The target is a GGDEF domain-containing protein from Actinomycetota, possibly a single domain of it.

Target sequence: MNSSNFSHDGIHDTFTNLAAPNYFYEELNRLIARYERSRTQFRILNIAFIDIKSGHKSEILEMAALLRSVLRGEDLAARLGEYEFGLLINGSEYESLAQRIEENWFNSVGAKVRLSFKYGEPEDGKSALLLLNKMDE

Starting nanobody, numbered sequentially along its chain: QVQLQESGGGLVQSGGSLRLSCAASRNISDLFSVGWYRQAPGNQRELVASITSAGITKYVDSVKGRFTISRDIAENTVYLQMNSLNPEDTAVYYCKGLKLTGKEDYDYWGKGTQVTVSS

The predicted pose of the binder on its target:
């Protein structure tokens, strides 16, 4: 499900105050352009709730709070859909961050809402759309 | 740094109630979660209840419906209301705060408060 059933101002999601989809994709495009010029590394992390029925507003807010707490100022967290979150991480190391997110999520929310993680990295000549589509493989 | 101070423990008869308090030295909004753990003699410390910054609560099965965790941000305090106590609830109860940062996670533990439930 895309972000069609929540409100935002094109910059921030109004429910979580994470970045909105437009802002996320603009920043991703900037990072891709910078990678093409200088090989400055970044990583893409997509986090989604799986086996979701409806609701879970508290869990959505919990994920937003978790991401806000563990990300550095140069990193970006966005809400990309009702149960989908995107991260843009400066640098090439993302595994320890992903592990911290999953461990703290499990310890707080437990088995109530399970997470799916998908990872991406920049490649020469690939657009934001192509990088994101490759992450689904 | 966060310092946590538990209070409200004591001796209570079976079926009774106690309310534990965990006062934080700093703004509890800086903590991702606060939880109550307990340790009976000879056992490992176990989670009893926790509350996250978004208000999500978690309880071990043996206390569901009897214990309630809550927080008061203005007072920098987390509470554990314990009702319908039984002797199996006898333990030292510890408050734990979890702070997440961009680099690493930090656990802060209180010194504990004894709860004894007589039969």
């Amino acid at each position: 499900m895309n972000s069609s059933n929540f409100s935002h101002d094109g910059i921030h999601d109004t429910f979580t105050n994470l970045a909105a989809p437009n802002y996320f994709y603009e920043e991703l495009n900037r990072l891709i352009a910078r990678y093409e010029r200088s090989r400055t590394q970044f990583r893409i992390l997509n986090i989604a709730f799986i086996d979701i029925k409806s609701g879970h507003k508290s869990e959505i807010l919990e994920m937003a709070a978790l991401l806000r707490s563990v990300l550095r100022g140069e990193d970006l967290a966005a809400r990309l859909g009702e149960y989908e979150f995107g991260l843009l991480i400066n640098g090439s190391e993302y595994e320890s961050l992903a592990q911290r997110i999953e461990e703290n999520w499990f310890n707080s929310v437990g088995a109530k809402v399970r997470l799916s993680f998908k990872y991406g990295e920049p490649e020469d000549g690939k657009s934001a759309l192509l990088l994101l589509n490759k992450m689904d493989e | 740094q966060v310092q946590l101070q538990e209070s409200g423990g004591g001796l209570v008869q079976s079926g009774g109630s106690l309310r534990l308090s965990c006062a934080a030295s700093r703004n509890i909004s800086d903590l991702f979660s606060v939880g109550w753990y307990r340790q009976a003699p000879g056992n490992q410390r176990e989670l009893v209840a926790s509350i996250t910054s978004a208000g999500i609560t978690k309880y071990v099965d043996s206390v569901k419906g009897r214990f309630t965790i809550s927080r008061d941000i203005a007072e920098n305090t987390v509470y554990l209301q314990m009702n319908s106590l039984n002797p199996e609830d006898t333990a030292v109860y510890y408050c734990k705060g979890l702070k997440l940062t961009g680099k690493e996670d930090y656990d802060y533990w209180g010194k504990g408060t004894q709860v004894t439930v007589s039969s």

All structures and binding outcomes here are computed predictions, not laboratory measurements.

## Step 1: Positions 32 and 105

What happens with F32D/D105R? Predicted affinity is far lower, and the starting design remains the reference, the best design so far. In it, the binder's Phe32 in CDR1 rests against target Glu62, Leu66 and Ser108, while Asp105 in CDR3 forms a salt bridge with target Arg100 and a hydrogen bond with target Asn104. The variant cannot be placed reliably. Each mutation puts like charges near each other, so either could be responsible.

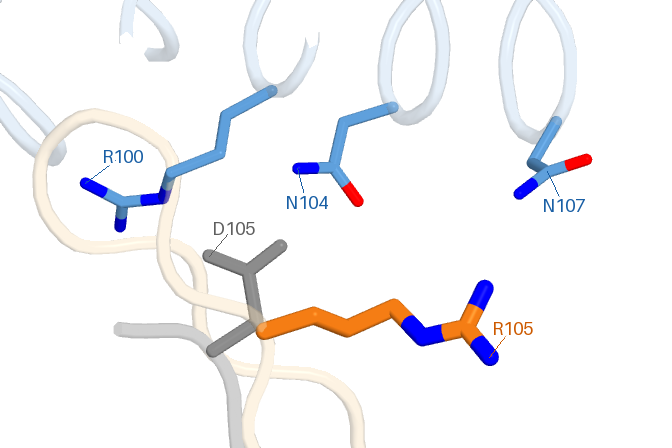
D105R, laid onto the earlier pose near target Arg100, Asn104 and Asn107, with the old side chain gray, the new one orange and target residues blue. Throughout, dashed lines are the polar contacts of just the one model drawn; the text counts only contacts that most of the models share.

## Step 2: Position 100

How does L100Q fare? It is a much poorer predicted binder and is dropped. The binder's Leu100 in CDR3 nestles against target Ser69, Val70 and Asn104, whereas the glutamine variant has no trustworthy pose. A polar amide probably sheds its water at a cost that this partly hydrophobic patch cannot repay.

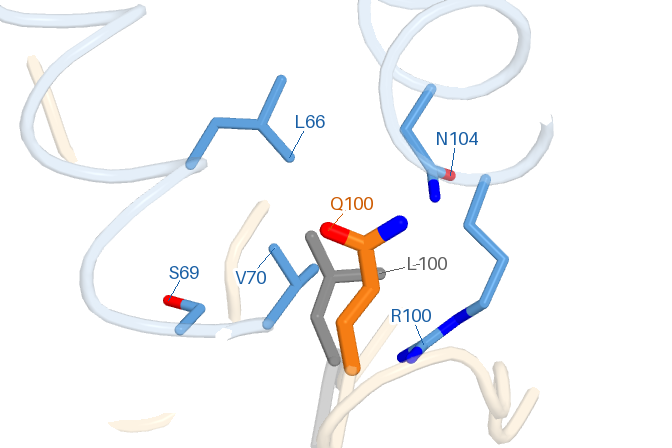
L100Q, laid onto the earlier pose near target Leu66, Ser69, Val70, Arg100 and Asn104.

## Step 3: Position 53

What does S53L do in CDR2? Predicted binding is improved, and this becomes the reference. Ser53 only grazes target Glu62 and Ala65, and leucine makes no lasting contact. Elsewhere, the binder's Phe32 loses touch with target Ser108, and its Ala54 loses a backbone hydrogen bond to target Glu62. The contacts do not explain the gain.

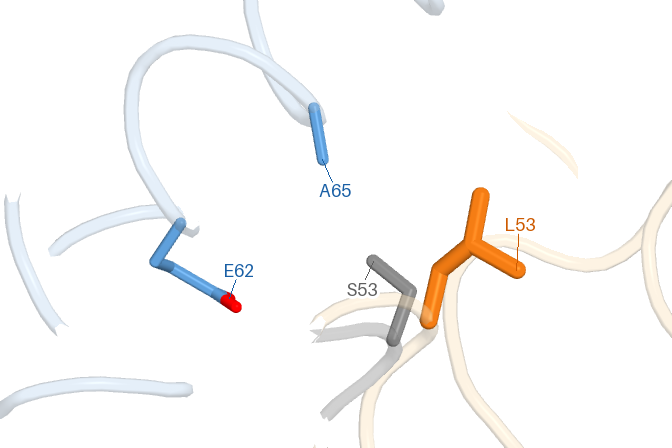
S53L beside target Glu62 and Ala65.

## Step 4: Positions 52 and 103

What comes of T52V/K103I? The pair underperforms in silico and is set aside. Thr52 in CDR2 hydrogen-bonds to target Glu62. Valine lies against Glu62 and target Ser108 but has no hydroxyl to make that bond. The binder's Ala54 regains its backbone bond to Glu62, while Phe32 leaves target Ala65. In CDR3, residue 103 just brushes target Arg100 either way. The missing hydroxyl is a plausible cause, but the mutations are not separated.

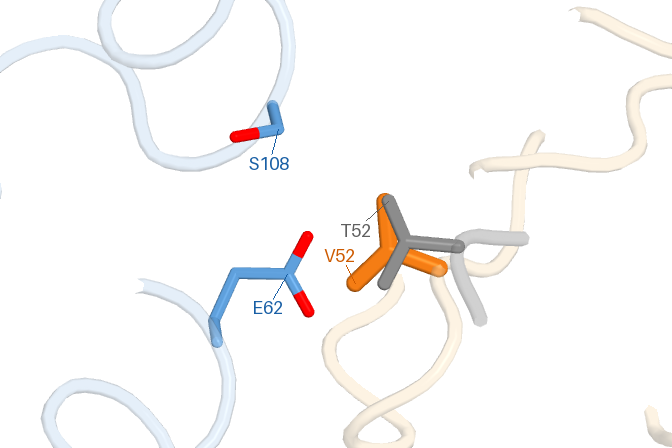
T52V beside target Glu62 and Ser108.

## Step 5: Positions 56 and 58

How does I56M/K58R change things in CDR2? Predicted affinity is higher, and both mutations are carried forward. Ile56 touches target Ser58 and Glu62. Methionine keeps these, adds target Glu59 and Val109, and makes a backbone hydrogen bond to Glu62. The binder's Arg58 preserves lysine's hydrogen bond to the backbone of target Asn107 and also leans on target Gly110. Both longer side chains seem to cover more of the surface, and either may supply the gain.

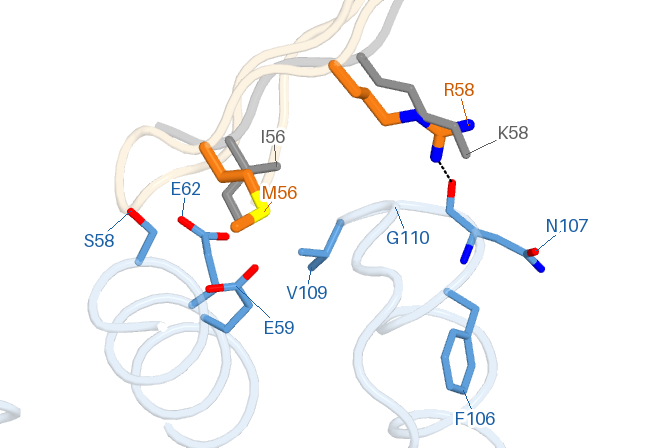
I56M/K58R among target Ser58, Glu59, Glu62, Phe106, Asn107, Val109 and Gly110.

## Step 6: Positions 55 and 58

What is the effect of G55L/R58S? The variant is far inferior by the score, so the reference stands. In CDR2, residue 55 skims target Glu62 as either glycine or leucine. Serine at 58 loses arginine's hold on target Asn107 and Gly110, probably because it is too short. That is the visible loss, although replacing a flexible glycine could also strain the loop.

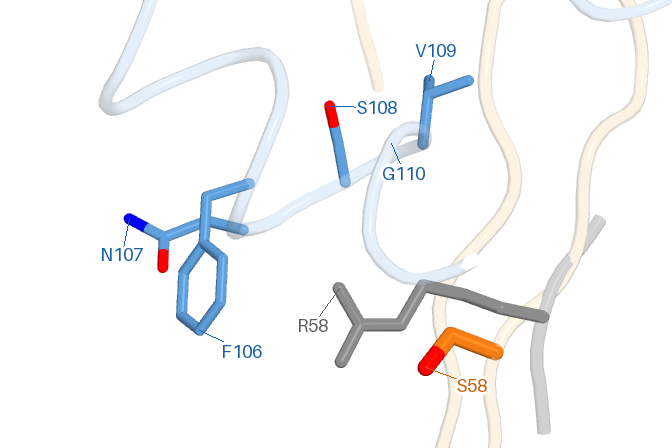
R58S near target Phe106, Asn107, Ser108, Val109 and Gly110.

## Step 7: Position 103

How does K103T compare? Predicted binding is reduced, and lysine stays. Both side chains make only glancing contact with target Arg100, so the contacts offer no explanation. The result does suggest that K103I may have shared in the decline in step 4.

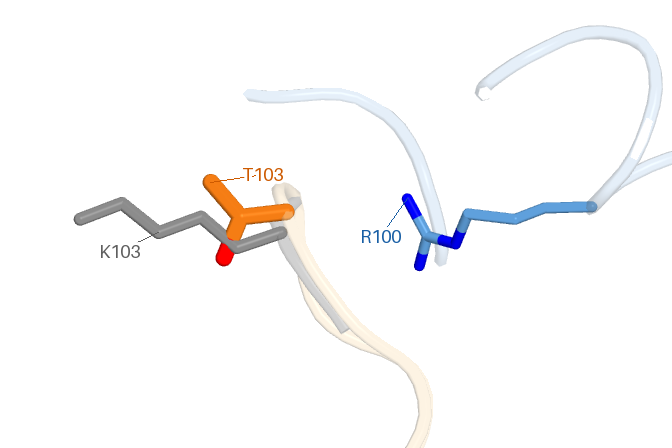
K103T beside target Arg100.

## Step 8: Positions 55, 58 and 102

What follows from G55R/R58K/G102S? This is a poorer predicted binder and is not kept. In CDR2, Arg55 gives up glycine's faint contact with target Glu62, and Lys58 retains the bond to the target's Asn107 backbone but loses Gly110. In CDR3, Gly102 hovers near target residues 69 to 72 and Arg100, while serine settles against Arg72 and bonds to Arg100 through its backbone. Any benefit there appears to be outweighed by the CDR2 changes.

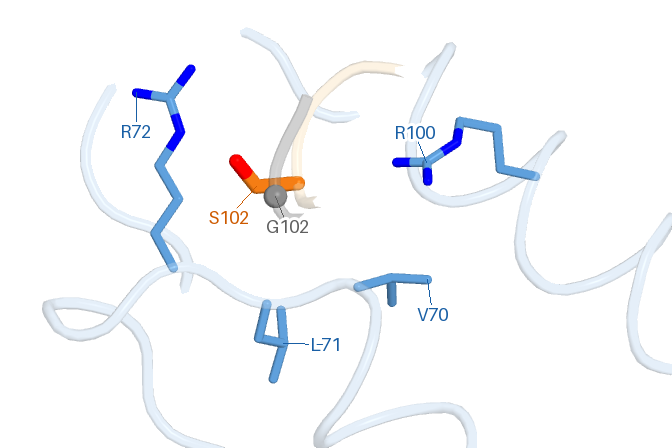
G102S near target Val70, Leu71, Arg72 and Arg100.

## Step 9: Positions 33 and 54

What does S33V/A54T bring? It outperforms the reference in silico and replaces it. Ser33 in CDR1 has no persistent partner, whereas valine meets target Ser108. Ala54 in CDR2 simply rests on target Glu62, while threonine adds a hydrogen bond to it and touches target Leu61. A hydroxyl suits a carboxylate and valine adds nonpolar surface, so both could contribute.

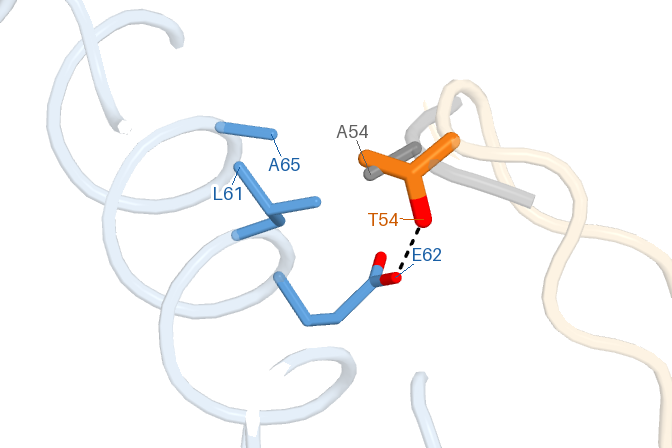
A54T beside target Leu61, Glu62 and Ala65.

## Step 10: Positions 50, 100 and 102

How does the design respond to S50G/L100I/G102R? Predicted affinity is lower, and the reference is unchanged. Gly50 in CDR2 loses serine's light touch on target Ser108. Ile100 keeps target Val70 and Asn104 but trades Ser69 for Leu66. Arg102 reaches new target residues, forming a salt bridge with Asp75, lying against Ile89 and bonding to the Asn90 backbone, while its own backbone bonds to Arg100.

Meanwhile, the binder's Phe32 moves from target Ala65 and Val109 to Glu62, Asn104 and Trp105, and its Val33 leaves Ser108. The binder seems to have shifted, and a new salt bridge need not make up for a disturbed fit.

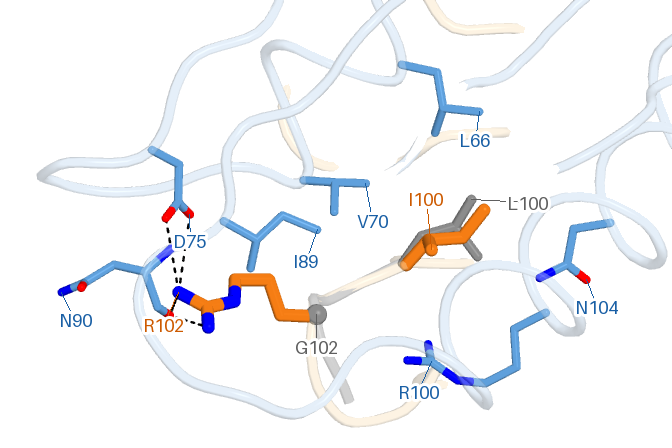
G102R/L100I, with the old binder laid onto the new pose, near target Leu66, Val70, Asp75, Ile89, Asn90, Arg100 and Asn104.

## Step 11: Position 29

What about S29L in CDR1? Predicted binding is essentially unchanged, and serine is retained. Neither residue stays in contact with the target, so the added hydrophobic surface presumably has nothing there to cover.

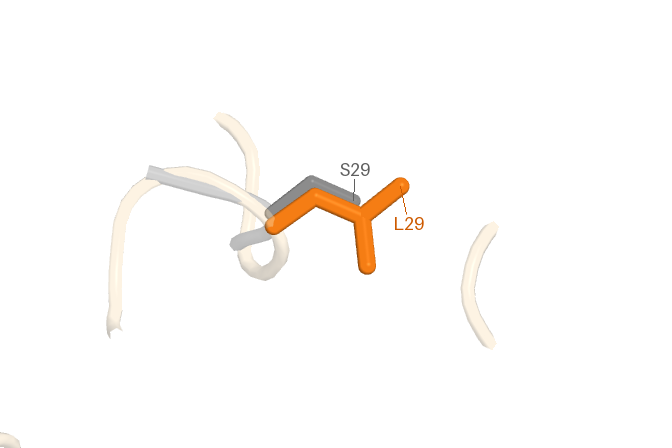
S29L, with no target residue close enough to be drawn.

## Step 12: Positions 102 and 105

Where does G102D/D105Y lead? The variant badly underperforms in silico and is discarded. Its pose is too uncertain to assign contacts. Tyrosine cannot replace the salt bridge between the binder's Asp105 and target Arg100, and Asp102 puts a charge where glycine sat close to target Val70 and Leu71. Losing Asp105 is common to this step and step 1, which implicates it without isolating it.

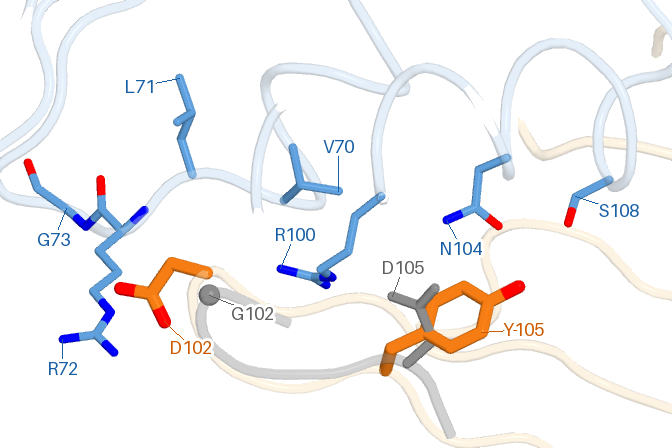
D105Y/G102D, laid onto the earlier pose near target Val70, Leu71, Arg72, Gly73, Arg100, Asn104 and Ser108.

## Step 13: Position 104

What does E104G do in CDR3? It is about level by the score and is not adopted. The binder's Glu104 hydrogen-bonds to target Arg100 through its backbone, and glycine keeps only a marginal contact. Apparently neither that bond nor the acidic side chain matters much.

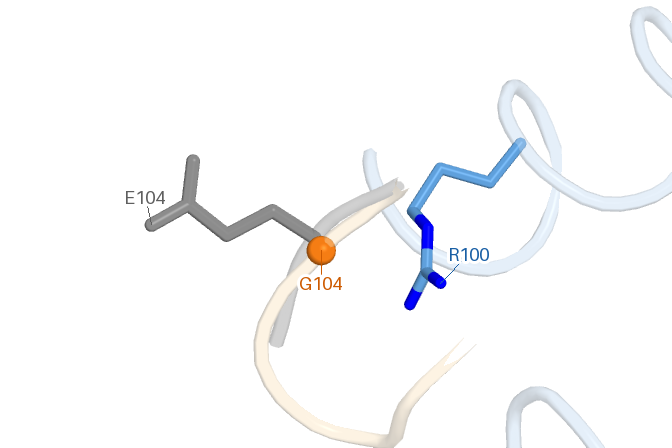
E104G beside target Arg100.

## Step 14: Positions 58, 100 and 104

How does R58W/L100Q/E104Y perform? Predicted binding is sharply reduced, and none of the mutations is kept. No dependable pose emerges. The mutations alter the binder residues that engage target Asn107 and Gly110, the Val70 patch, and Arg100, respectively. L100Q alone caused a similar drop in step 2 and could account for this one, so little is learned about the aromatic residues.

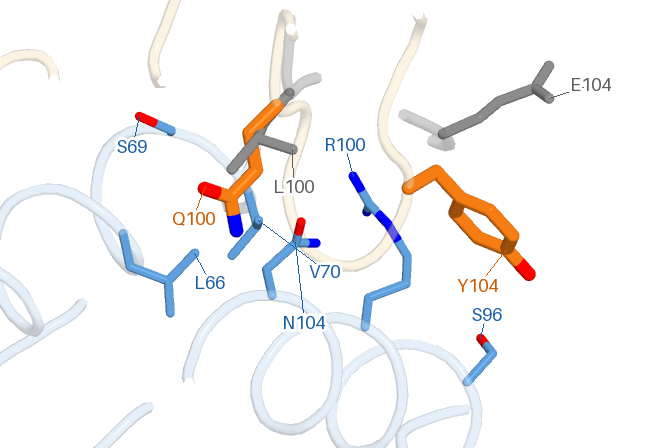
L100Q/E104Y, laid onto the earlier pose near target Leu66, Ser69, Val70, Ser96, Arg100 and Asn104.

## Step 15: Positions 53, 102 and 104

What results from L53V/G102P/E104G? It is a better predicted binder and becomes the reference. Pro102 turns glycine's loose approach into close contact with target Val70, Leu71 and Arg72. Residue 53 stays peripheral, brushing target Glu62 and Ala65 instead of Ser69. Gly104 again gives up the backbone bond to target Arg100, and the binder's Met56 picks up target Val109, a contact that comes and goes between models.

Since E104G alone made little difference, the other mutations are likelier sources. Proline's nonpolar ring may fit the target's surface while stiffening CDR3, but its effect is not isolated.

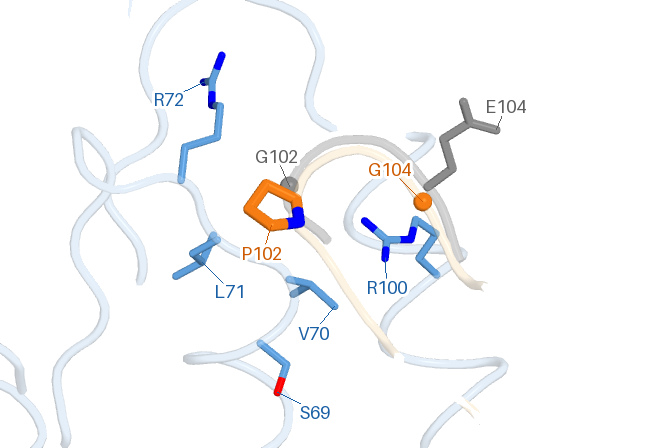
G102P/E104G near target Ser69, Val70, Leu71, Arg72 and Arg100.

## Step 16: Positions 33, 54 and 58

What happens with V33A/T54S/R58V? Predicted affinity falls steeply, so the reference holds. Ala33 no longer reaches target Ser108. Ser54 keeps the hydrogen bond to target Glu62 but lacks threonine's snug fit. Arg58 bonds to the backbone of target Asn107 and Ser108 and covers Gly110, whereas valine merely grazes Ser108. The binder's Thr52 also loses target Val109, though Pro102 gains a backbone bond to target Arg100. As in step 6, a short residue at 58 accompanies a large drop, but all these trimmed side chains may contribute.

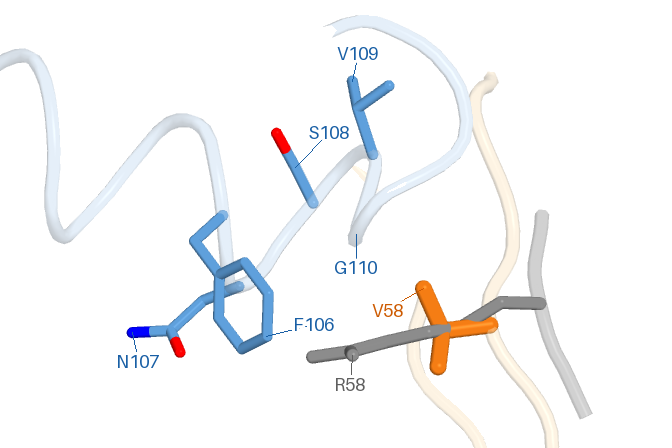
R58V near target Phe106, Asn107, Ser108, Val109 and Gly110.

## Step 17: Position 98

How does L98Y fare in CDR3? It is inferior by the score, and leucine stays. Leu98 lightly touches target Asn104 and Ser108, while tyrosine presses against Asn104 and hydrogen-bonds to it. However, the binder's Asp105 loses its own bond to Asn104, and Arg58 loses its bond to the target's Ser108 backbone. The larger ring seems to displace more useful interactions than it makes.

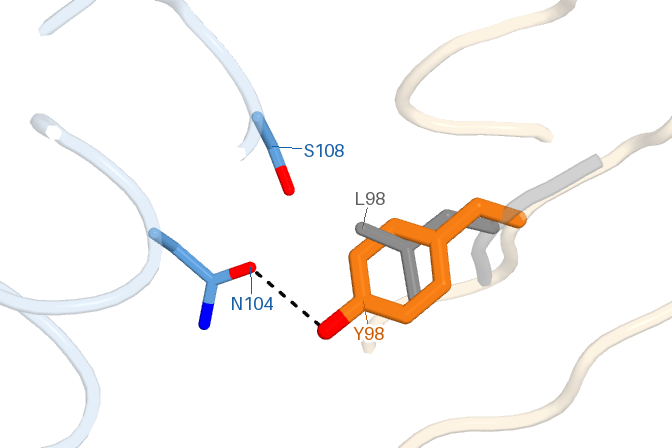
L98Y beside target Asn104 and Ser108.

## Step 18: Positions 98 and 100

What does L98H/L100Y give? This is a far poorer predicted binder and is set aside. Its placement on the target is unresolved. Both CDR3 leucines, one near target Asn104 and Ser108 and the other against Ser69, Val70 and Asn104, become rings with polar groups. Crowding or buried polarity would fit the earlier results at these positions, though neither mutation can be singled out.

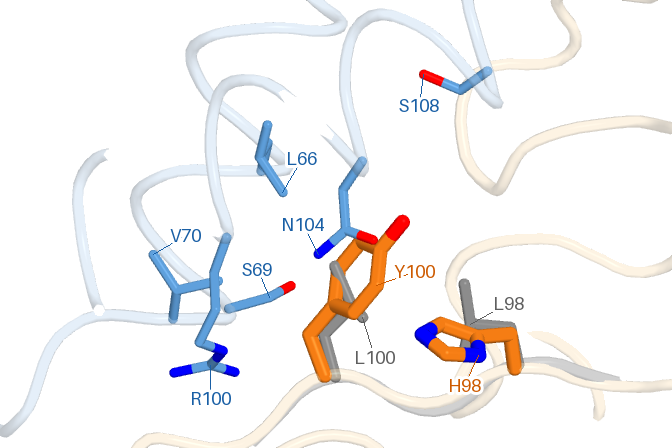
L100Y/L98H near target Leu66, Ser69, Val70, Arg100, Asn104 and Ser108.

## What this target wants from a binder

The best design overall comes from step 15 and carries S33V/S53V/A54T/I56M/K58R/G102P/E104G relative to the start. Its predicted affinity is far higher, and its interface is modelled with confidence.

Final sequence: QVQLQESGGGLVQSGGSLRLSCAASRNISDLFVVGWYRQAPGNQRELVASITVTGMTRYVDSVKGRFTISRDIAENTVYLQMNSLNPEDTAVYYCKGLKLTPKGDYDYWGKGTQVTVSS

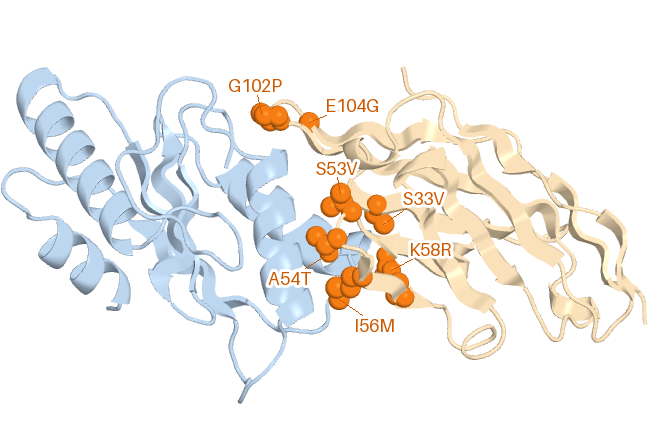
The whole final complex, with the target pale blue, the binder pale orange and side chains that differ from the start as orange spheres.

The predictions favor nonpolar side chains against the target's helices: binder Phe32 on Ala65, Leu66 and Val109, Val33 on Ser108, and Met56 on Glu62 and Val109. In CDR3, they favor Leu100 against target Ser69, Val70 and Asn104, and a compact proline at 102 against Val70, Leu71 and Arg72.

Around these, they favor well-matched polar groups. Threonines at binder positions 52 and 54 offer hydroxyls to target Glu62, and a long arginine at 58 reaches the backbone of Asn107 and Ser108. The binder's Asp105 pairs with target Arg100 and Asn104, while its Thr101 backbone also bonds to Arg100. Many of these preferences rest on combined mutations, so individual contributions remain uncertain.

The predictions argue most directly against glutamine at binder position 100, tyrosine at 98 and threonine at 103. Short side chains at 58, and replacements for Phe32, Gly55 or Asp105, also look unfavorable, whereas positions 29 and 104 tolerate the single mutations tried. A new contact is most promising when it leaves the existing ones in place.